# Side-chain preferences of a minibinder against a bacterial HipA N-terminal subdomain 1 domain-containing protein

The target had the sequence: MEEEALRAEVRCLEKKAGVLTKSREGFEFVYDPAYLADPEARPISLSMPLRSQKYESSRLFSFFDGLLPEGWLLELICATAKIDKNDKFRLLLHTGRDPIGAVSVRPLERNRP

The starting minibinder, 83 residues long, had the sequence: PSEEERERERKRRPIKVSKKFLDELEDKAKKLFAKYKKLGEKYAPLLKRFIRAFVIIEKAKKEGGRLFVGFIDKVRKVIEENQ

Predicted structure:
Amino acid sequence: MEEEALRAEVRCLEKKAGVLTKSREGFEFVYDPAYLADPEARPISLSMPLRSQKYESSRLFSFFDGLLPEGWLLELICATAKIDKNDKFRLLLHTGRDPIGAVSVRPLERNRP
Amino acid sequence: PSEEERERERKRRPIKVSKKFLDELEDKAKKLFAKYKKLGEKYAPLLKRFIRAFVIIEKAKKEGGRLFVGFIDKVRKVIEENQ
């Protein structure tokens, strides 16, 4: 039904910064090579410095975890959108498209390189 | 530059607003949300716009009140249009 891995495009100031991937083993983040080549590029977070090597974690990276709704708003969104409150990747995609600061997160289509 | 490009640049300008200002917007939006929720399912699309406004406000609070102009405009517009 669902893919074994789900992917999201992470944008910084409307430039593609990298890809966040969710699998059964956890999460991966990798900066886009073109983004790394941009001398004006900034890391998406001080906790995730610019580098070509991927980041791996069994849990959602703290930067992205901090973007999730909390408290009464979390409950409201889960009830209205019928999202499991433990499904952090789905919550991130549901609330992450409005880039209040610099970073936004959008679903990445499977067939696009 | 086109007018659309100039408006896009305006909406991307950073601003900083106080926590008190955000709290006041949130309070107004909560009251309007409750009002329209009681009026029934025909207002479901509007309720979703208020939920997006709540998300914007929460994220702005996490950023110390910093956000792009276009996002504060979205919050104010949904409130002002439905008072």
């Amino acid at each position: 039904m669902e893919e074994e891995a789900l992917r999201a495009e992470v944008r910084c100031l409307e430039k593609k910064a990298g890809v966040l991937t969710k699998s059964r083993e956890g999460f991966e983040f990798v900066y886009d090579p073109a983004y790394l080549a941009d001398p004006e590029a900034r890391p998406i977070s001080l906790s995730m410095p610019l580098r070509s090597q991927k980041y791996e974690s069994s849990r959602l990276f703290s930067f992205f975890d901090g973007l999730l709704p909390e408290g009464w708003l979390l409950e409201l969104i889960c009830a209205t959108a019928k999202i499991d409150k433990n499904d952090k990747f789905r919550l991130l995609l549901h609330t992450g498209r409005d880039p209040i600061g610099a970073v936004s997160v959008r679903p990445l289509e499977r067939n696009r390189p | 530059p086109s007018e659309e490009e100039r408006e896009r640049e305006r909406k991307r300008r950073p601003i900083k607003v106080s926590k008190k200002f955000l709290d006041e917007l949130e309070d107004k939006a909560k009251k309007l949300f409750a009002k329209y929720k009681k009026l029934g399912e025909k207002y479901a699309p509007l309720l979703k716009r208020f939920i997006r406004a709540f998300v914007i406000i929460e994220k702005a609070k996490k950023e110390g009140g910093r956000l792009f102009v276009g996002f504060i405009d979205k919050v104010r517009k949904v409130i002002e249009e439905n008072q």

The site on this HipA-domain protein combined a helical surface, bearing Trp72, Leu73, Leu76, Ile77 and Thr80, with loops spanning Leu68 to Glu70 and Arg97 to Ala102. The binder's third helix ran across both regions, with its second helix beside the helical surface and its second strand and fourth helix near target Ile100.

All structures and outcomes described here were computed, and none rests on a binding measurement. Each candidate was made from, and compared with, the best design so far.

## 1. F33I

F33I ranked far worse than the starting design. Phe33, in the binder's second helix, had rested against target Leu76, whereas the isoleucine candidate could not be placed confidently on the target. The shorter, branched side chain may have failed to fill the space of an aromatic ring.

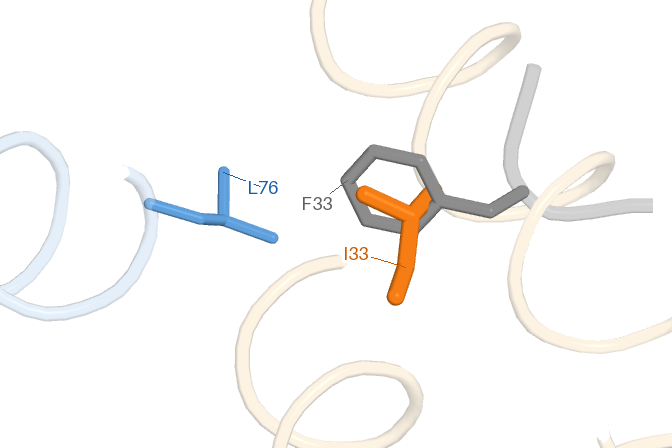
F33I is shown beside target Leu76, with the old side chain in gray, the new one in orange and the target in blue. These views use one predicted model apiece and draw its polar contacts as dashes; the text goes by what most predictions agree on, which may be fewer bonds.

## 2. I51S

The predicted effect of I51S was strongly negative. Ile51, in the binder's third helix, had packed against target Ile77 and Thr80, and no reliable complex emerged with serine. A small polar side chain probably left this largely nonpolar patch uncovered.

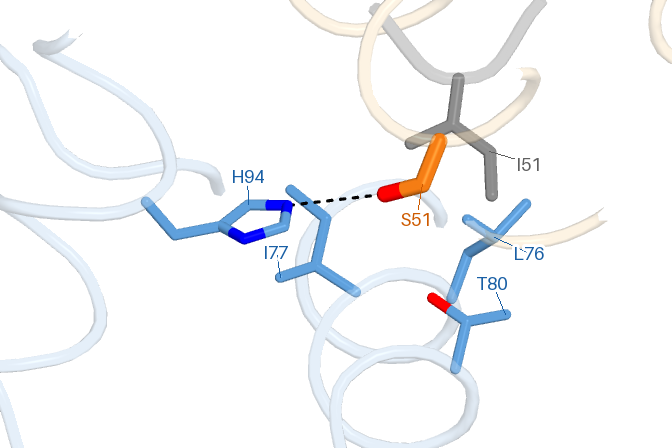
I51S is shown with target Leu76, Ile77, Thr80 and His94.

## 3. K62Y

K62Y came out far behind in the prediction. From the third helix, binder Lys62 had hydrogen-bonded to the backbone of target Gly66 and Leu68 and formed a salt bridge with Glu70. Tyrosine lacks the charged amine that serves all these partners, which may explain why the candidate's placement was uncertain.

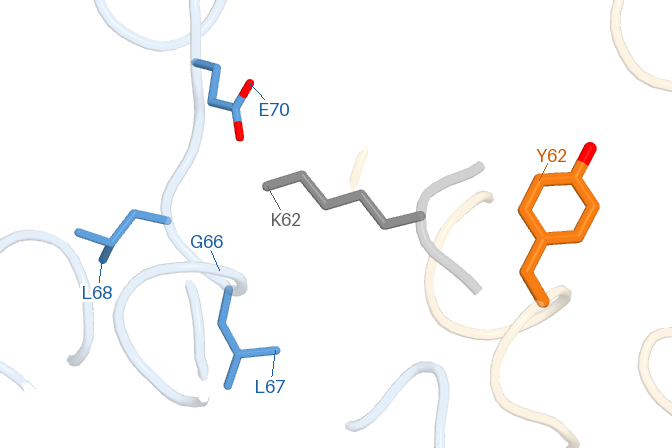
K62Y is laid onto the earlier design's pose, near target Gly66, Leu67, Leu68 and Glu70.

## 4. E58W

E58W was computed to be highly unfavorable. Binder Glu58, a turn before Lys62, had lain against target Pro69 and Leu73 and hydrogen-bonded to the backbone of Glu70. The candidate had no dependable pose, plausibly because tryptophan is much bulkier and cannot accept that hydrogen bond.

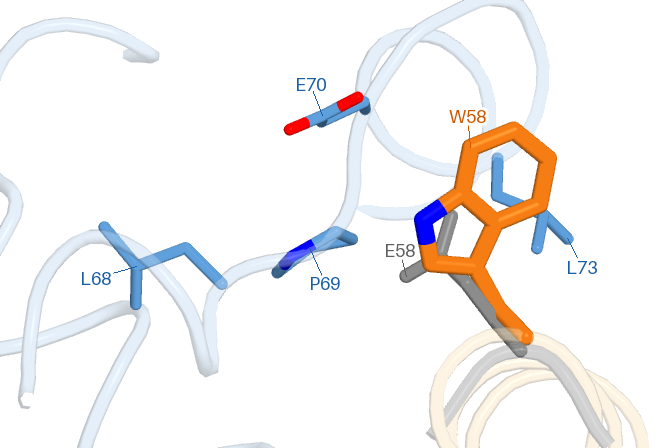
E58W appears among target Leu68, Pro69, Glu70 and Leu73.

## 5. A60K

A60K was expected to hurt considerably, and the starting design was kept. Ala60, in the binder's third helix, had only grazed target Ile100, yet lysine left the complex poorly defined. So slight a contact did not explain the result, although a long, charged side chain may have lacked room.

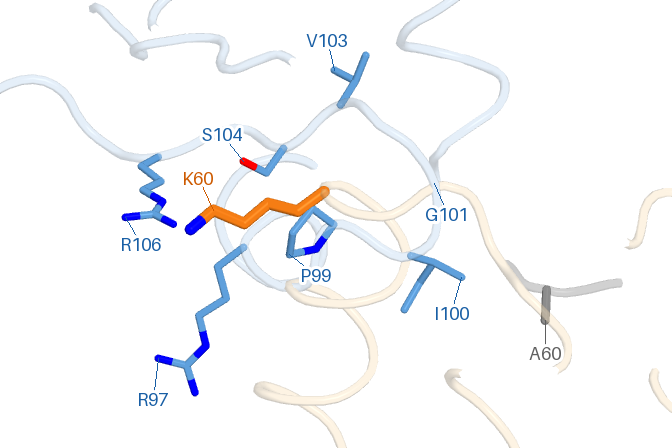
A60K is superimposed on the earlier design's pose, with target residues including Arg97, Pro99, Ile100 and Gly101.

## 6. E63N

E63N came out ahead in the prediction and became the best design so far. Glu63, late in the binder's third helix, had made no consistent target contact, while asparagine lightly touched target Ile100. Elsewhere, binder Glu58 lost its packing against target Pro69. These small shifts did not clearly explain the gain, but a compact, neutral side chain may be easier to accommodate beside a hydrophobic residue.

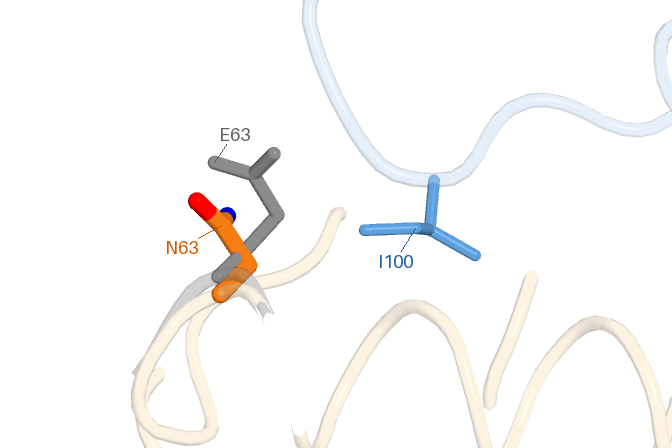
E63N is shown next to target Ile100.

## 7. K59R

K59R ranked about the same and was not carried forward. Lys59, in the binder's third helix, had packed against target Ile100 and hydrogen-bonded to the Thr95 backbone. Arginine kept these contacts and added hydrogen bonds to the target's Thr95 side chain and the backbone of Leu67 and Asp98. The cost of desolvating and ordering the larger group may have offset them.

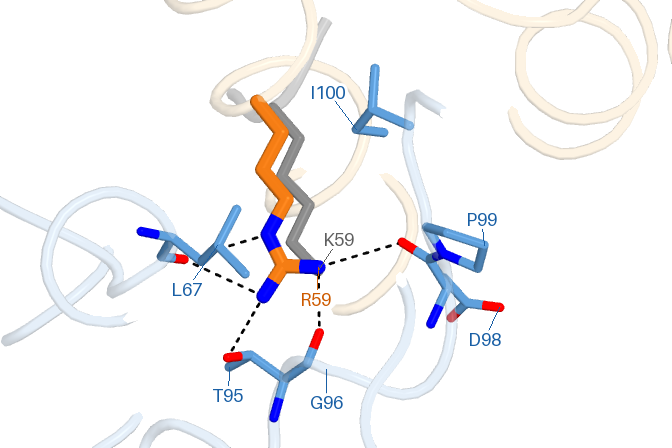
K59R is shown with target residues including Leu67, Thr95, Asp98 and Ile100.

## 8. I56R

For I56R, the predicted effect was strongly negative. Binder Ile56, midway along the third helix, had leaned on target Asp98 and Ile100, and arginine gave no trustworthy arrangement of the two chains. Despite the nearby aspartate, the position seemed better suited to compact nonpolar packing than to a long cation.

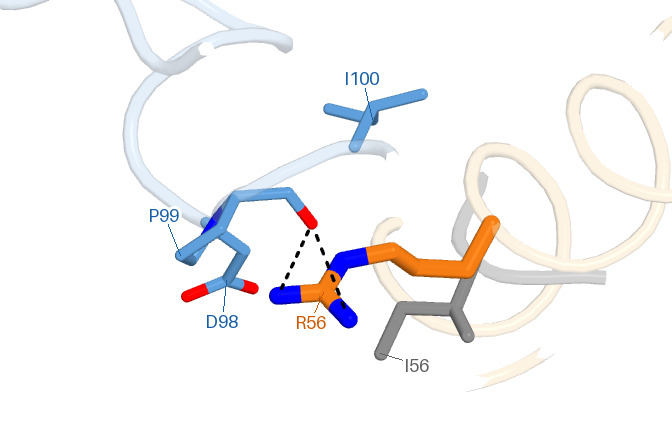
I56R appears beside target Asp98, Pro99 and Ile100.

## 9. R52Q and A60L

Together, R52Q and A60L ranked far worse. In the best design so far, binder Arg52 and Ala60 had only brushed target Asp98 and Ile100, respectively, and the candidate could not be positioned reliably. Lost charge attraction at position 52 or crowding at position 60 could have been responsible. Crowding would agree with A60K, but neither substitution was isolated.

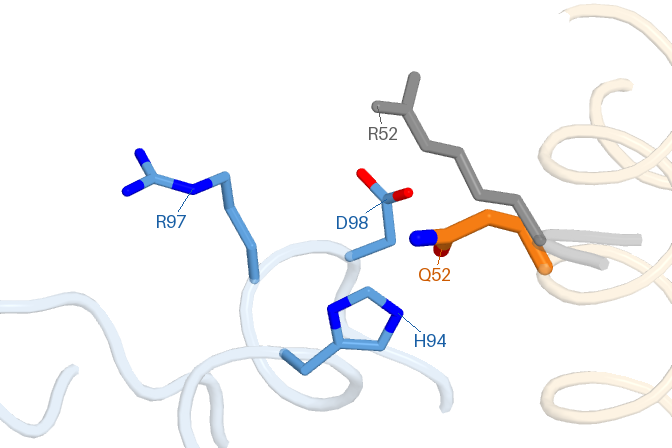
R52Q is shown with target His94, Arg97 and Asp98.

## 10. N63W

N63W was computed to be highly unfavorable, so asparagine stayed. Binder Asn63 had made a glancing contact with target Ile100, whereas tryptophan left the binding mode uncertain. Taken with the glutamate comparison, this suggested a preference for a side chain both small and uncharged.

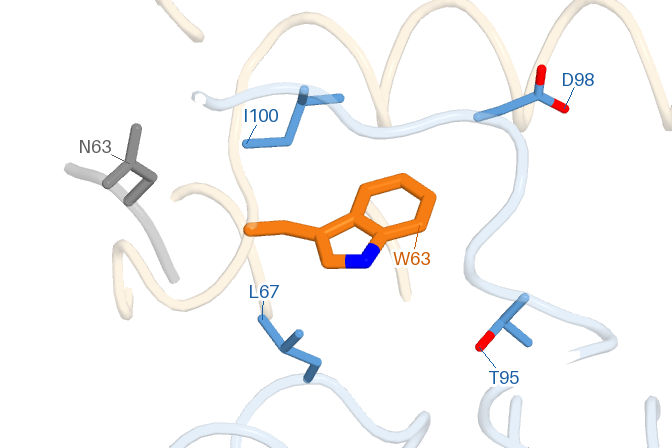
N63W is laid onto the earlier design's pose, near target Leu67, Thr95, Asp98 and Ile100.

## 11. I51V

I51V came out behind in the prediction. Binder Ile51 had reached target Leu76, Ile77 and Thr80, while valine, one carbon smaller, kept Leu76 and Ile77 but lost Thr80. The penalty was milder than with serine, consistent with a need for both hydrophobicity and reach.

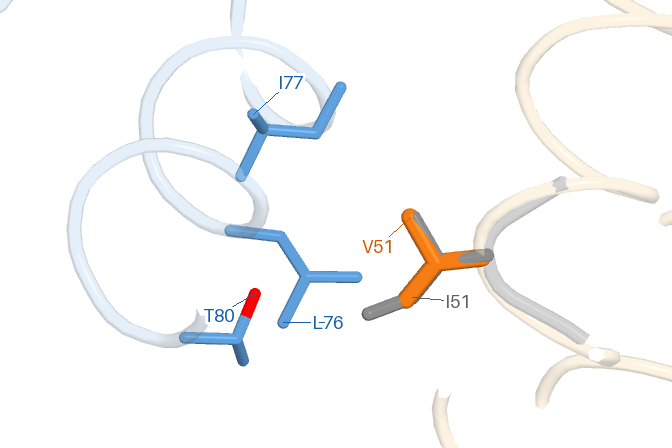
I51V is shown against target Leu76, Ile77 and Thr80.

## 12. K19R and F33Y

The combination of K19R and F33Y was expected to help, and both were carried forward. In the binder's second helix, position 19 had no lasting target contact with either side chain, and Tyr33 rested on target Leu76 as phenylalanine had. Elsewhere, binder Phe68 gained a backbone-to-backbone hydrogen bond with target Ile100 and packing against Gly101 and Ala102, while binder Ile56 lost contact with Ile100.

Closer pairing of the binder's strand with the target loop may have supplied the benefit, but neither substitution could be credited alone. Tyrosine, unlike isoleucine, did preserve the aromatic ring at position 33.

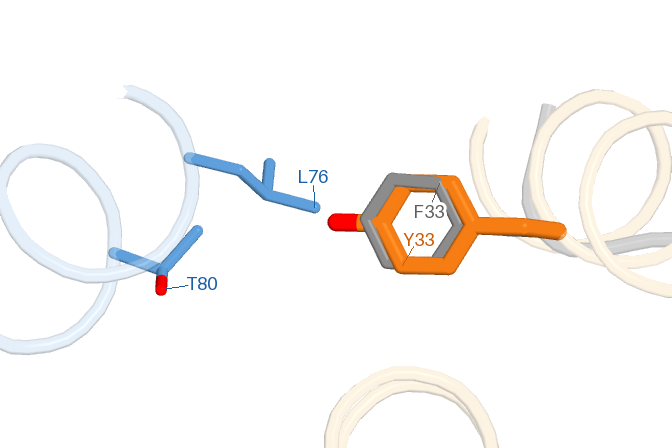
F33Y is shown with target Leu76 and Thr80.

## 13. R66I

R66I ranked worse and was set aside. In the binder's second strand, arginine and isoleucine alike made only marginal contact with target Ile100. However, binder Asn63 and Leu67 lost their packing against Ile100 and binder Phe68 lost target Leu13, although binder Ile56 regained Ile100. The effect was probably indirect, through a shift in how the strand lay.

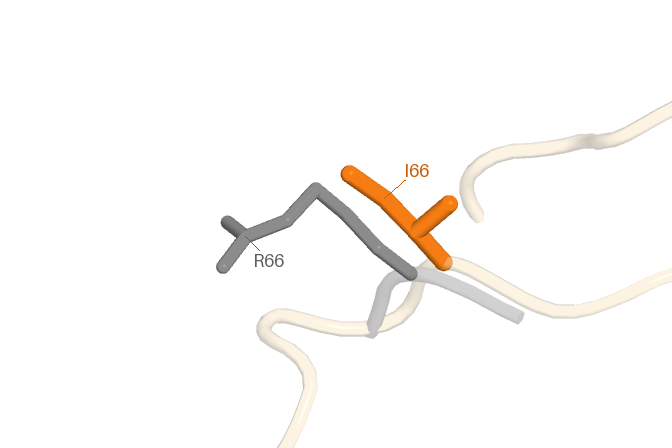
R66I is shown with no target residue close enough to be drawn.

## 14. F71W and K74H

F71W with K74H came out far behind in the prediction. In the binder's fourth helix, Trp71 covered target Asp98, Pro99 and Ile100 as Phe71 had, but His74 lost the salt bridge from Lys74 to Asp98. Binder Asn63 and Leu67 also lost their packing against Ile100, and Phe68 its backbone hydrogen bond. The larger ring may have displaced the strand, though its effect could not be separated from that of K74H.

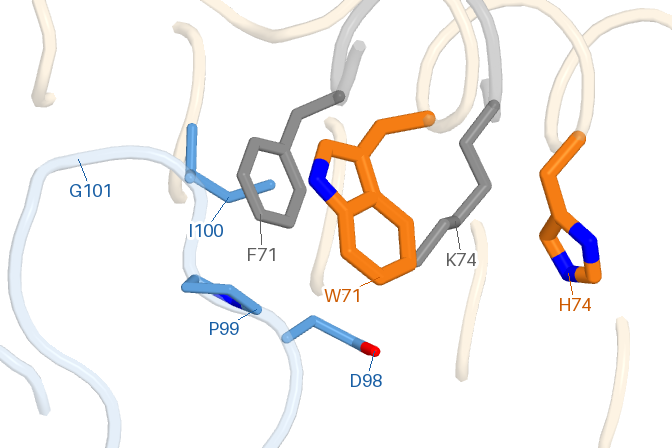
F71W and K74H appear with target Asp98, Pro99, Ile100 and Gly101.

## 15. F71A

F71A was computed to be favorable and became the best design so far. Alanine gave up the phenylalanine's contacts with target Asp98 and Pro99, keeping only Ile100, but binder Ile56 and Phe68 both gained packing against Ile100. Removing the ring may have let these neighbors close around the target loop.

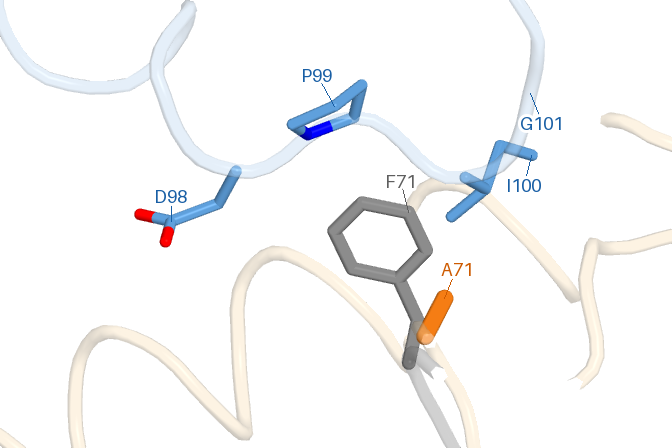
F71A is shown beside the target segment from Asp98 to Gly101.

## 16. K30I

The predicted effect of K30I was neutral, and lysine was retained. Both side chains lay against target Trp72 from the binder's second helix. The contact probably depended on hydrocarbon surface, which either residue supplies, more than on charge.

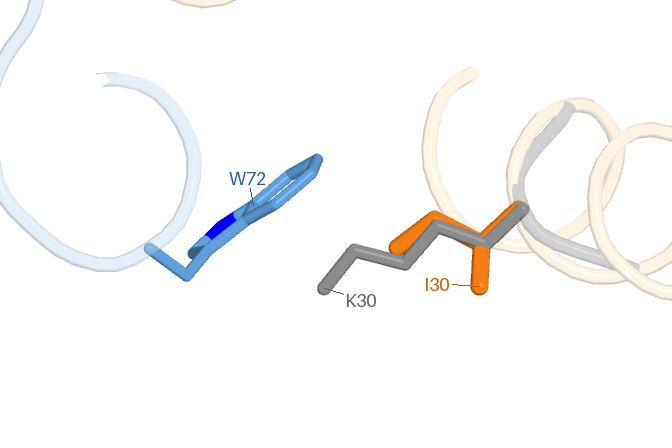
K30I is shown against target Trp72.

## 17. A71T

A71T was expected to hurt, so alanine stayed. Threonine kept the contact with target Ile100 and added a hydrogen bond to the Pro99 backbone, while binder Lys74 regained its salt bridge with target Asp98. However, binder Arg52, Ile56 and Lys59 lost packing against target Asp98, Ile100 and Leu67, respectively. Even modest bulk here may have disturbed the third helix's fit by more than the polar contacts repaid.

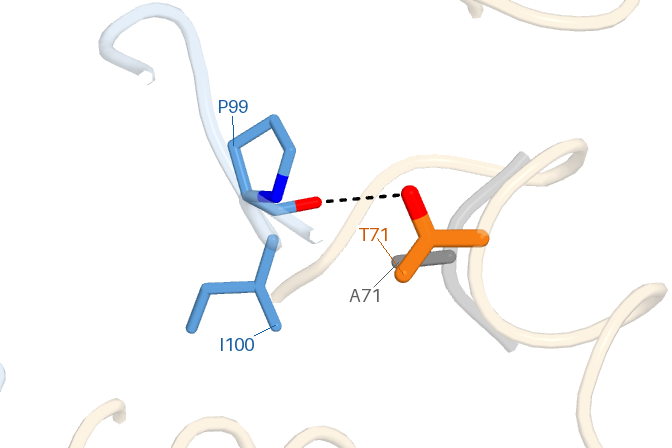
A71T appears next to target Pro99 and Ile100.

## 18. R12Q

R12Q came out about level in the prediction and was not adopted. Arg12, in the binder's first helix, had packed against target Leu13, whereas glutamine only skimmed Leu13 and Glu14. This contact appeared to contribute little.

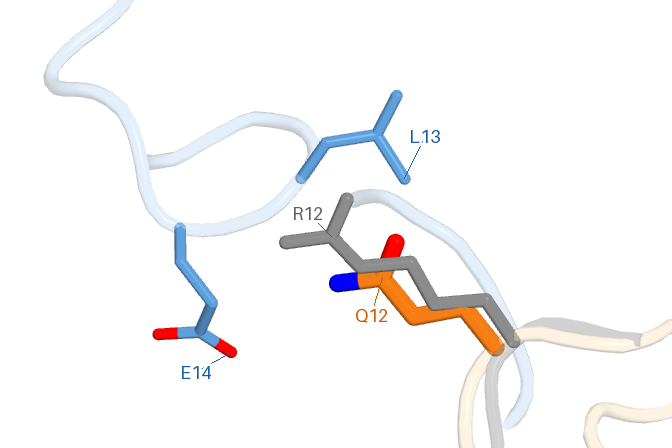
R12Q is shown with target Leu13 and Glu14.

## The resulting design

The best design overall was candidate 15, which carried K19R, F33Y, E63N and F71A. It ranked far better than the start, and its interface was predicted with confidence.

Its sequence was: PSEEERERERKRRPIKVSRKFLDELEDKAKKLYAKYKKLGEKYAPLLKRFIRAFVIIEKAKKNGGRLFVGAIDKVRKVIEENQ

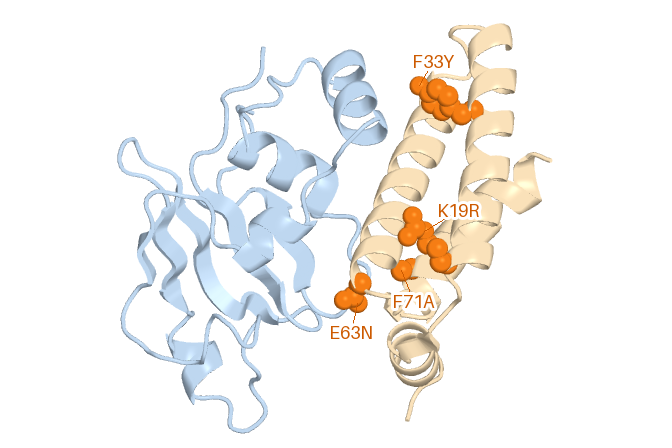
The whole final complex is shown with the target in pale blue, the binder in pale orange and the side chains that differ from the start as orange spheres.

## What the predictions favored

On the target's helical surface, the predictions favored hydrophobic coverage: an aromatic ring at binder position 33 against Leu76, and isoleucine at 51 reaching Thr80. Binder Phe54 and Val55 also carried the interface, though neither was varied. Around target Gly66 to Glu70, the favored partners were polar, with binder Glu58 accepting a backbone hydrogen bond and Lys62 donating others and forming a salt bridge. Lysine and arginine served equally at binder position 59, and positions 12 and 30 tolerated the substitutions tried.

Around target Ile100, the predictions favored a close fit from binder Ile56, Leu67 and Phe68, including the Phe68 backbone hydrogen bond, with small residues nearby: alanine at 60 and 71 and asparagine at 63. Arginine was preferred to isoleucine at 66. The predictions argued against shortening the binder's hydrophobic side chains at 33 and 51, putting aromatics at 58 or 62, and placing long or bulky residues at 56, 60, 63 or 71. Extra hydrogen bonds did not by themselves improve the ranking.